# Fitting a minibinder to a dinitrogenase cofactor biosynthesis protein

The target is a dinitrogenase iron-molybdenum cofactor biosynthesis protein, or possibly one domain of it.

Target sequence: MRVCVATSGSGGMKDYVSPVFGRCPTFTVIDLEGSRIKNVTVMQNFASMLGGAGIQATQMIANSGCNVVIAGSFGPNSSQILSMTRMDVRLYPPMPVENAIDLFNRGMLQPIFAMPISPYYVR

Starting binder: SKEELKILEKILEKQLARLEEKFKGEEIVVDEQLANAEVDLFISVVKEFLREGKLTRELQERMAELLKNSKITIEVAKRRIERVRELMQ

Predicted complex (target, then binder):
């Protein structure tokens, strides 16, 4: 399982979940085997240089083989594309990546697309 | 423009030289899917700025800063340069 976390700084397990998806500076990609972390890779988000960065950032994440994406919020274009890929989208407040992974592994939050009646979580 | 792409090419060549020095004698594990996704995004961003006629020195310098922090292999860095050269043709 591959989890992509939008991160606010230079990335990594000690960085924080970004409050925004498309304009975050980095993505921290975690490969999980069960609940165990197999690998951590930091990707630069070059889409942050664009106006309307969410589309290109979402495309990169979809092409990365990620199964789960975590951020504090997603814009409407990002949410639409992510829903079409059937990716597991999680909204987490700013917290260390390691804590977000722990919460994810424990099933503490519902996927955003499991709540279609909440427009603020989907689009 | 072609001239803007030549400047970007030199920036990327500088990155490649830095990576070759940094990883001398070390083997780097390559995740091809992540590497290709980052390269594709980078090229997509370059193409967008070229369409708008705005691949300015300021943007190229900002790209250079992001590239310093990019965790890519020597082979991926070479591939990125090749793709920029293709845009110049």
């Amino acid at each position: 399982m591959r989890v992509c976390v939008a991160t606010s700084g230079s990335g990594g397990m000690k960085d924080y979940v970004s409050p925004v998806f498309g304009r975050c500076p980095t993505f921290t990609v975690i490969d999980l085997e069960g609940s165990r972390i197999k690998n951590v890779t930091v990707m630069q988000n070059f889409a942050s240089m664009l106006g309307g960065a969410g589309i290109q950032a979402t495309q990169m994440i979809a092409n990365s083989g990620c199964n789960v994406v975590i951020a504090g919020s997603f814009g409407p274009n990002s949410s639409q594309i992510l829903s079409m890929t059937r990716m597991d989208v999680r909204l987490y407040p700013p917290m260390p990546v390691e804590n977000a992974i722990d919460l994810f592994n424990r099933g503490m939050l519902q996927p955003i697309f499991a709540m279609p009646i909440s427009p603020y979580y989907v689009r | 423009s072609k001239e803007e792409l030549k400047i970007l090419e030199k920036i990327l060549e500088k990155q490649l030289a830095r990576l070759e020095e940094k990883f001398k004698g070390e083997e780097i594990v390559v995740d091809e899917q992540l590497a290709n996704a980052e390269v594709d995004l980078f090229i997509s961003v370059v193409k967008e700025f070229l369409r708008e006629g705005k691949l300015t020195r300021e943007l190229q310098e900002r790209m250079a800063e992001l590239l310093k922090n990019s965790k890519i292999t020597i082979e991926v860095a070479k591939r990125r340069i090749e793709r920029v050269r293709e845009l110049m043709q």

The binder is a helical protein of 89 residues, with its second helix lying across the target. At one end, binder L34 nestles among target R2, V29, T41, M43 and S64, while binder D31 forms a salt bridge with target R2. Further along, helices 2 and 3 surround target F46, M49 and L50.

Every structure and outcome here is a computed prediction, untested by experiment. Each round mutates the running best and is compared with it.

## Helices 2 and 3

Round 1. What happens when R62→S and L66→S shorten side chains on binder helix 3?

Prediction: The design ranks far lower. Both original residues touch target M49, and neither serine does, although S66 meets target Q44 and F46. Binder E38 also loses its hydrogen bond to the target's Q44 backbone. Serine probably covers this greasy patch too thinly, but the mutations' effects cannot be separated.

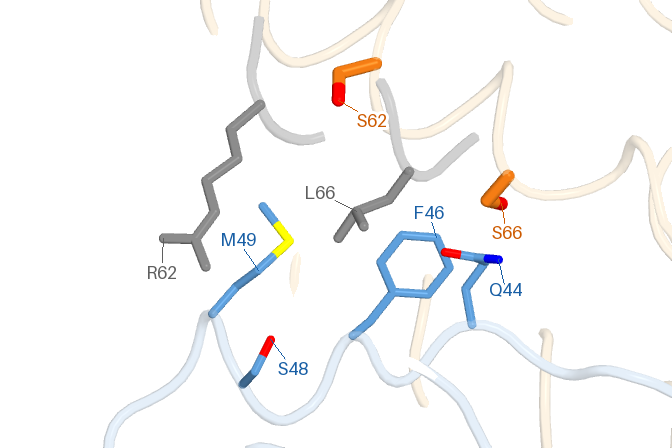
R62→S and L66→S near target Q44, F46 and M49, with old side chains gray, new ones orange and target residues blue. In every panel, a dashed line is a polar contact in that particular model; the text goes by what most predictions agree on, which may be fewer bonds.

Round 2. How does L41→R, midway along helix 2, fare?

Prediction: It ranks far lower. Leucine lies against target F46, A47, Q56 and M60. Arginine gains hydrogen bonds to target Q56 and Q59 but leaves F46. The new bonds apparently cannot repay that loss, or the cost of a long, positive side chain in a partly hydrophobic site.

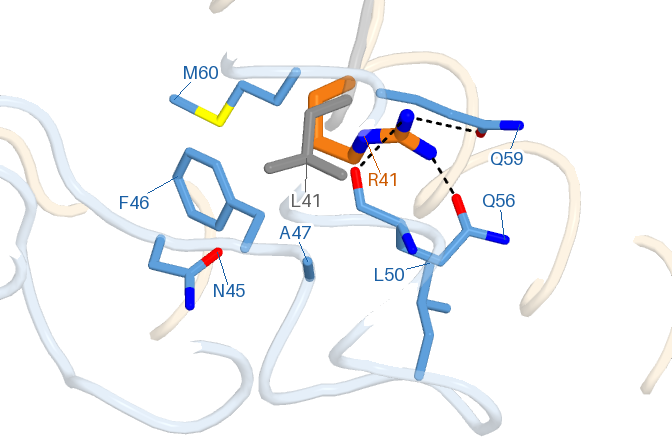
L41→R among target F46, A47, Q56, Q59 and M60.

Round 3. What about E38→T with V45→A, both on helix 2?

Prediction: The pair falls far below the running best, and the binder cannot be placed reliably. Originally, E38 hydrogen-bonds to the target's Q44 backbone and touches target F46, while V45 meets target F46 and L50. Shortening either could remove needed support.

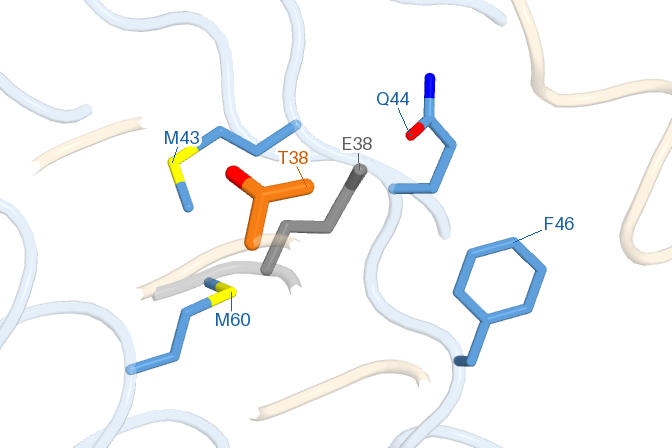
E38→T beside target M43, Q44 and F46.

Round 4. How do L34→Q and E38→I, a helical turn apart, compare?

Prediction: Together they rank far lower, again without a dependable binding position. Glutamine brings a polar group to leucine's site by target V29 and M43, and isoleucine's side chain cannot make glutamate's hydrogen bond. Either may be responsible.

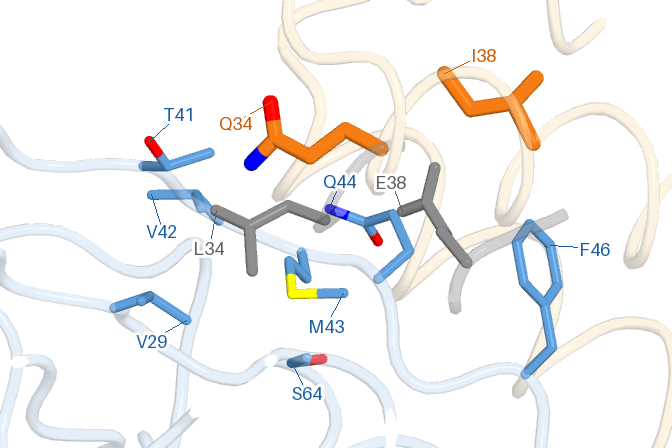
L34→Q and E38→I overlaid on the earlier design's pose, near target V29, T41, M43 and Q44.

Round 5. What does E38→L do alone?

Prediction: The ranking drops steeply, and the binder's placement is uncertain. Leucine could suit target F46 but offers no polar group to the target's Q44 backbone. This suggests that position 38 needs a side chain long and polar enough to make that bond. The starting design remains the running best.

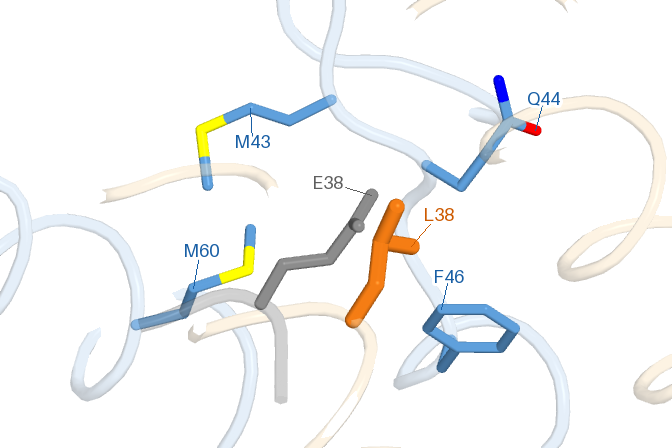
E38→L overlaid on the earlier design's pose, beside target M43, Q44 and F46.

## Helix 4 and the middle of helix 2

Round 6. Where does R80→L, on helix 4, leave the design?

Prediction: It ranks higher and becomes the running best. Arginine only grazes target F46, and leucine has no persistent target contact. Nearby, binder M63 picks up target F46, while binder L66 trades target M49 for Q44. The benefit may come indirectly from how the binder's helices settle, but the contacts do not establish this.

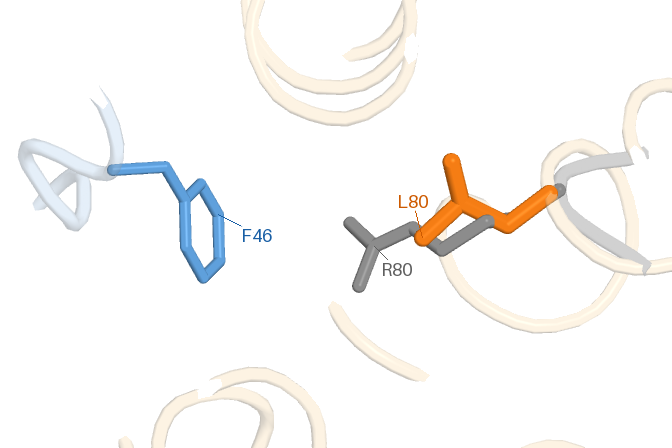
R80→L near target F46.

Round 7. What follows from putting glutamines on helix 2 with E38→Q and L41→Q?

Prediction: The design moves higher, and both mutations join L80 in the running best. Q38 keeps the hydrogen bond to the target's Q44 backbone and the contacts with target M43 and F46, while shedding a charge. Q41 leaves target Q56 but stays against F46, A47 and M60, adding hydrogen bonds to target N45 and the F46 backbone. Binder L66 also gains a backbone hydrogen bond to target Q44.

Glutamine plausibly suits this mixed surface because its stem can pack while its amide bonds. Neither mutation can be credited alone.

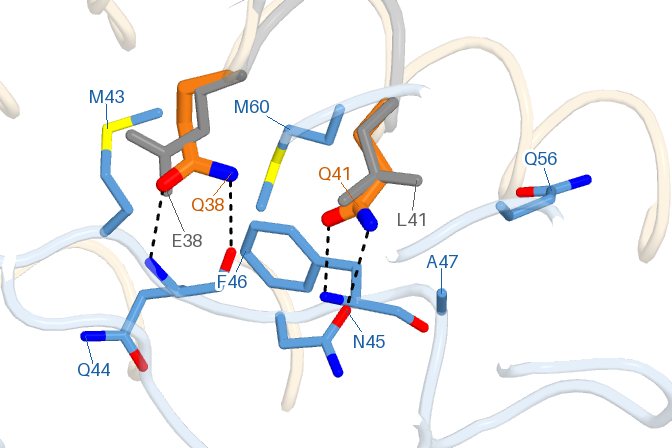
E38→Q and L41→Q along target M43, Q44, N45, F46 and M60.

Round 8. How do I72→R and L80→M on helix 4 perform?

Prediction: The ranking is about level, so neither is kept. Arginine exchanges isoleucine's contact with target T41 for hydrogen bonds to target N39 and the V40 backbone. Methionine reaches target F46, but binder L66 loses its backbone bond. Gains and losses may cancel.

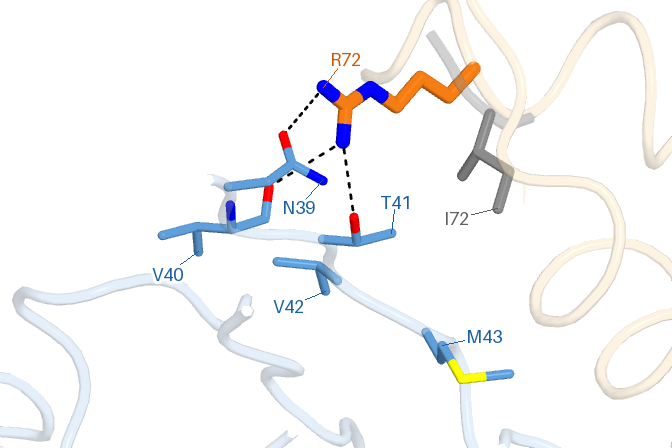
I72→R near target N39, V40 and T41.

## Binder positions 44 and 45, and the periphery

Round 9. What comes of S44→N on helix 2 with E65→D on helix 3?

Prediction: This variant ranks lower. Serine hydrogen-bonds to target Q56, whereas asparagine hardly reaches it. Position 65 makes no lasting target contact in either form. Binder M63 also slips off target F46 and L66 loses its backbone bond, suggesting a wider shift.

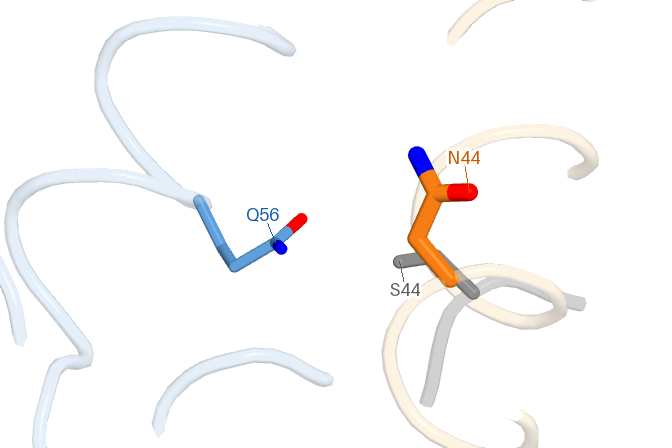
S44→N beside target Q56.

Round 10. And if the mutation is S44→L?

Prediction: The design holds roughly the same rank, and serine stays. Leucine rests against target Q56 instead of hydrogen-bonding to it. The bond therefore seems dispensable when packing replaces it.

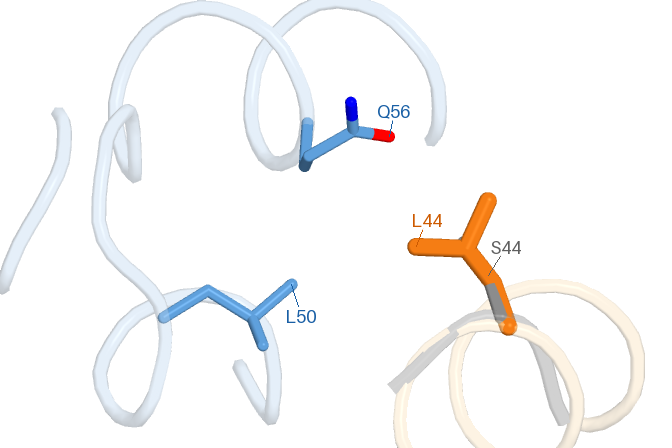
S44→L near target L50 and Q56.

Round 11. What is the effect of V29→E in the binder loop before helix 2?

Prediction: It places lower. Neither residue consistently touches the target, yet binder Q38 and M63 both lose contact with target F46. A change in the loop might shift the helices, though the contacts reveal no direct cause.

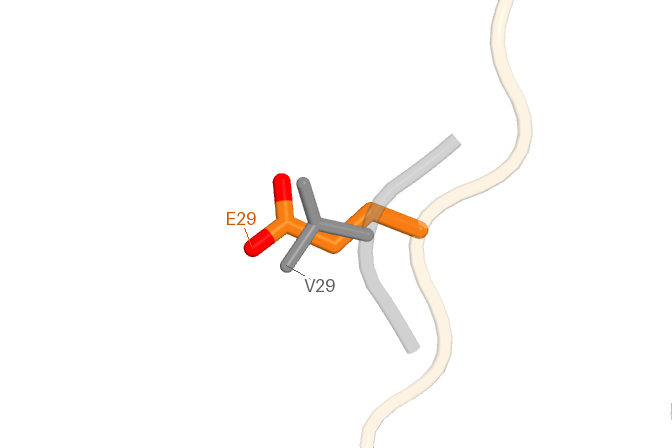
V29→E in the binder, with no target residue close enough to draw.

Round 12. How does S44→N behave by itself?

Prediction: Alone, it also ranks lower. The hydrogen bond to target Q56 disappears, along with binder M63's contact with target F46 and L66's backbone bond. Asparagine seems to supply neither serine's bond nor leucine's packing, which could account for round 9 without E65→D.

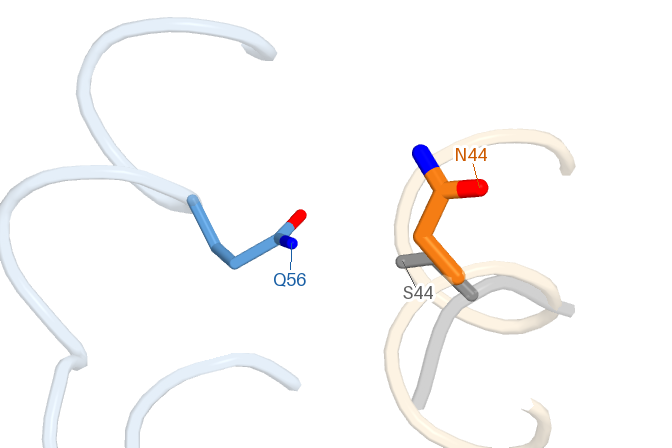
The single mutation S44→N next to target Q56.

Round 13. What happens when V45→L enlarges a side chain on helix 2?

Prediction: The design slips lower. Leucine keeps valine's contacts with target F46 and L50 and adds A47 and Q56. However, binder E48 loses target L50, and binder F49 loses target M49. The extra bulk may hold its neighbours away from the surface.

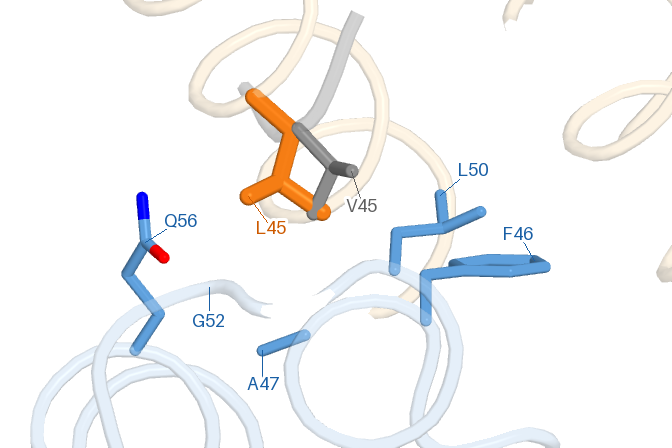
V45→L among target F46, A47, L50 and Q56.

Round 14. How does V45→L fare alongside S44→D?

Prediction: The combination ranks lower too. Aspartate loses serine's hold on target Q56, and leucine meets only target F46 and L50, as valine does. Binder L66 parts from target Q44. Since V45→L ranks lower alone, aspartate's own effect is unclear.

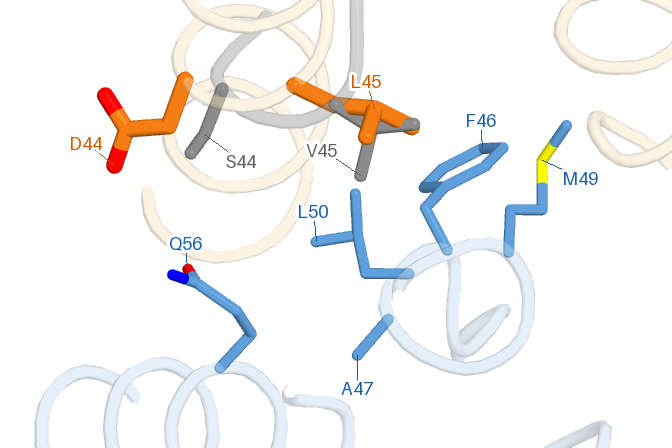
S44→D and V45→L near target F46, L50 and Q56.

Round 15. What do Q41→E on helix 2 and I72→L on helix 4 bring?

Prediction: The rank barely moves, and neither is adopted. Glutamate gives up target N45 but hydrogen-bonds to the backbone of target F46 and A47, while still touching F46 and M60. Leucine meets target T41 as isoleucine does. Similar shapes probably preserve the fit.

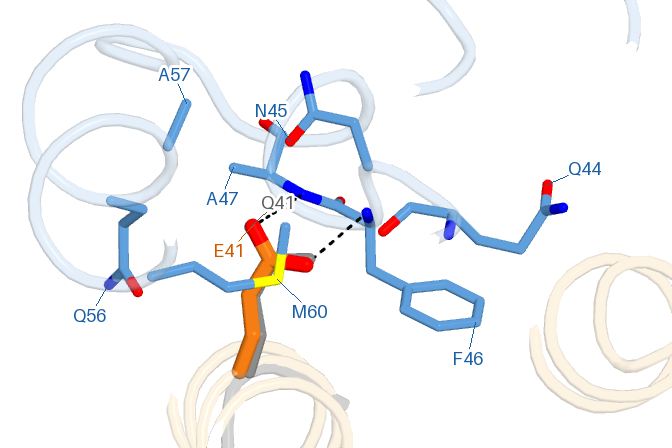
Q41→E among target N45, F46, A47 and M60.

Round 16. How does V84→I on helix 4 compare?

Prediction: It ranks about the same and is not kept. Neither side chain maintains contact with the target, consistent with a conservative change outside the interface. Binder L66's backbone bond disappears without evident cost.

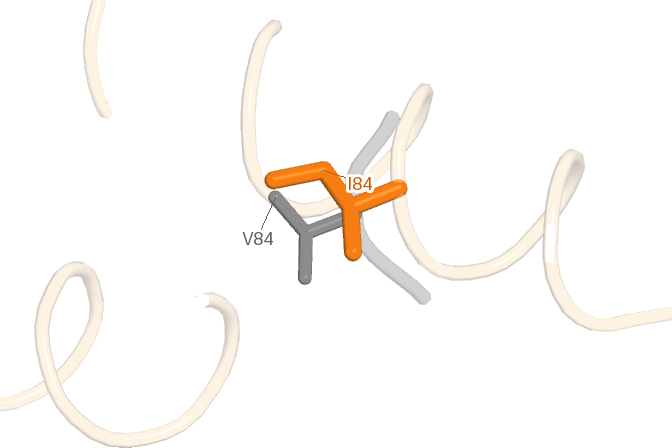
V84→I, with no target residue near enough to show.

## The whole interface

The best design overall comes from round 7. It carries E38→Q, L41→Q and R80→L, ranks far higher than the start, and has a confidently predicted interface.

Final binder: SKEELKILEKILEKQLARLEEKFKGEEIVVDEQLANAQVDQFISVVKEFLREGKLTRELQERMAELLKNSKITIEVAKRLIERVRELMQ

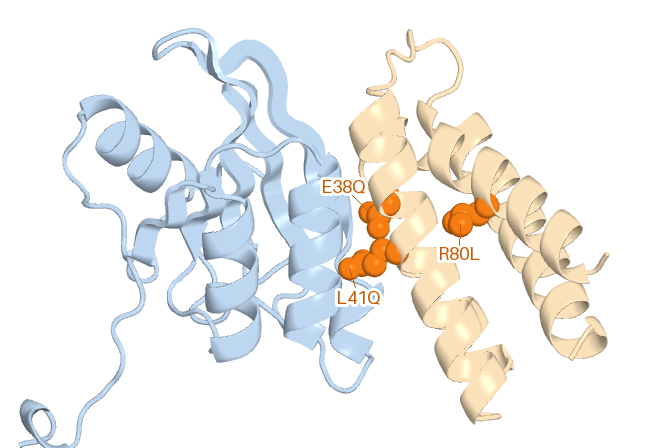
The final complex, with the target pale blue, the binder pale orange and the mutated side chains as orange spheres.

The predictions favor a binder that surrounds target F46 while hydrogen-bonding to the adjacent backbone. Binder position 38 suits glutamine or glutamate, which reach the target's Q44 backbone. Position 41 does well with glutamine and accommodates leucine or glutamate, all of which stay against target F46. Position 44 accepts serine or leucine facing target Q56, and compact valine suits position 45.

Hydrophobic L34, F42, F49, M63, L66 and L67 complete the binder's main contact surface, although none is tested individually. Leucine is preferred to arginine at position 80, apparently for indirect reasons.

The predictions argue against leucine at binder position 38 or 45, arginine at 41, asparagine at 44, glutamate at 29, and paired serines at 62 and 66. Extra contacts alone do not ensure a higher rank, so a new side chain should preserve the fit of its neighbours around target F46.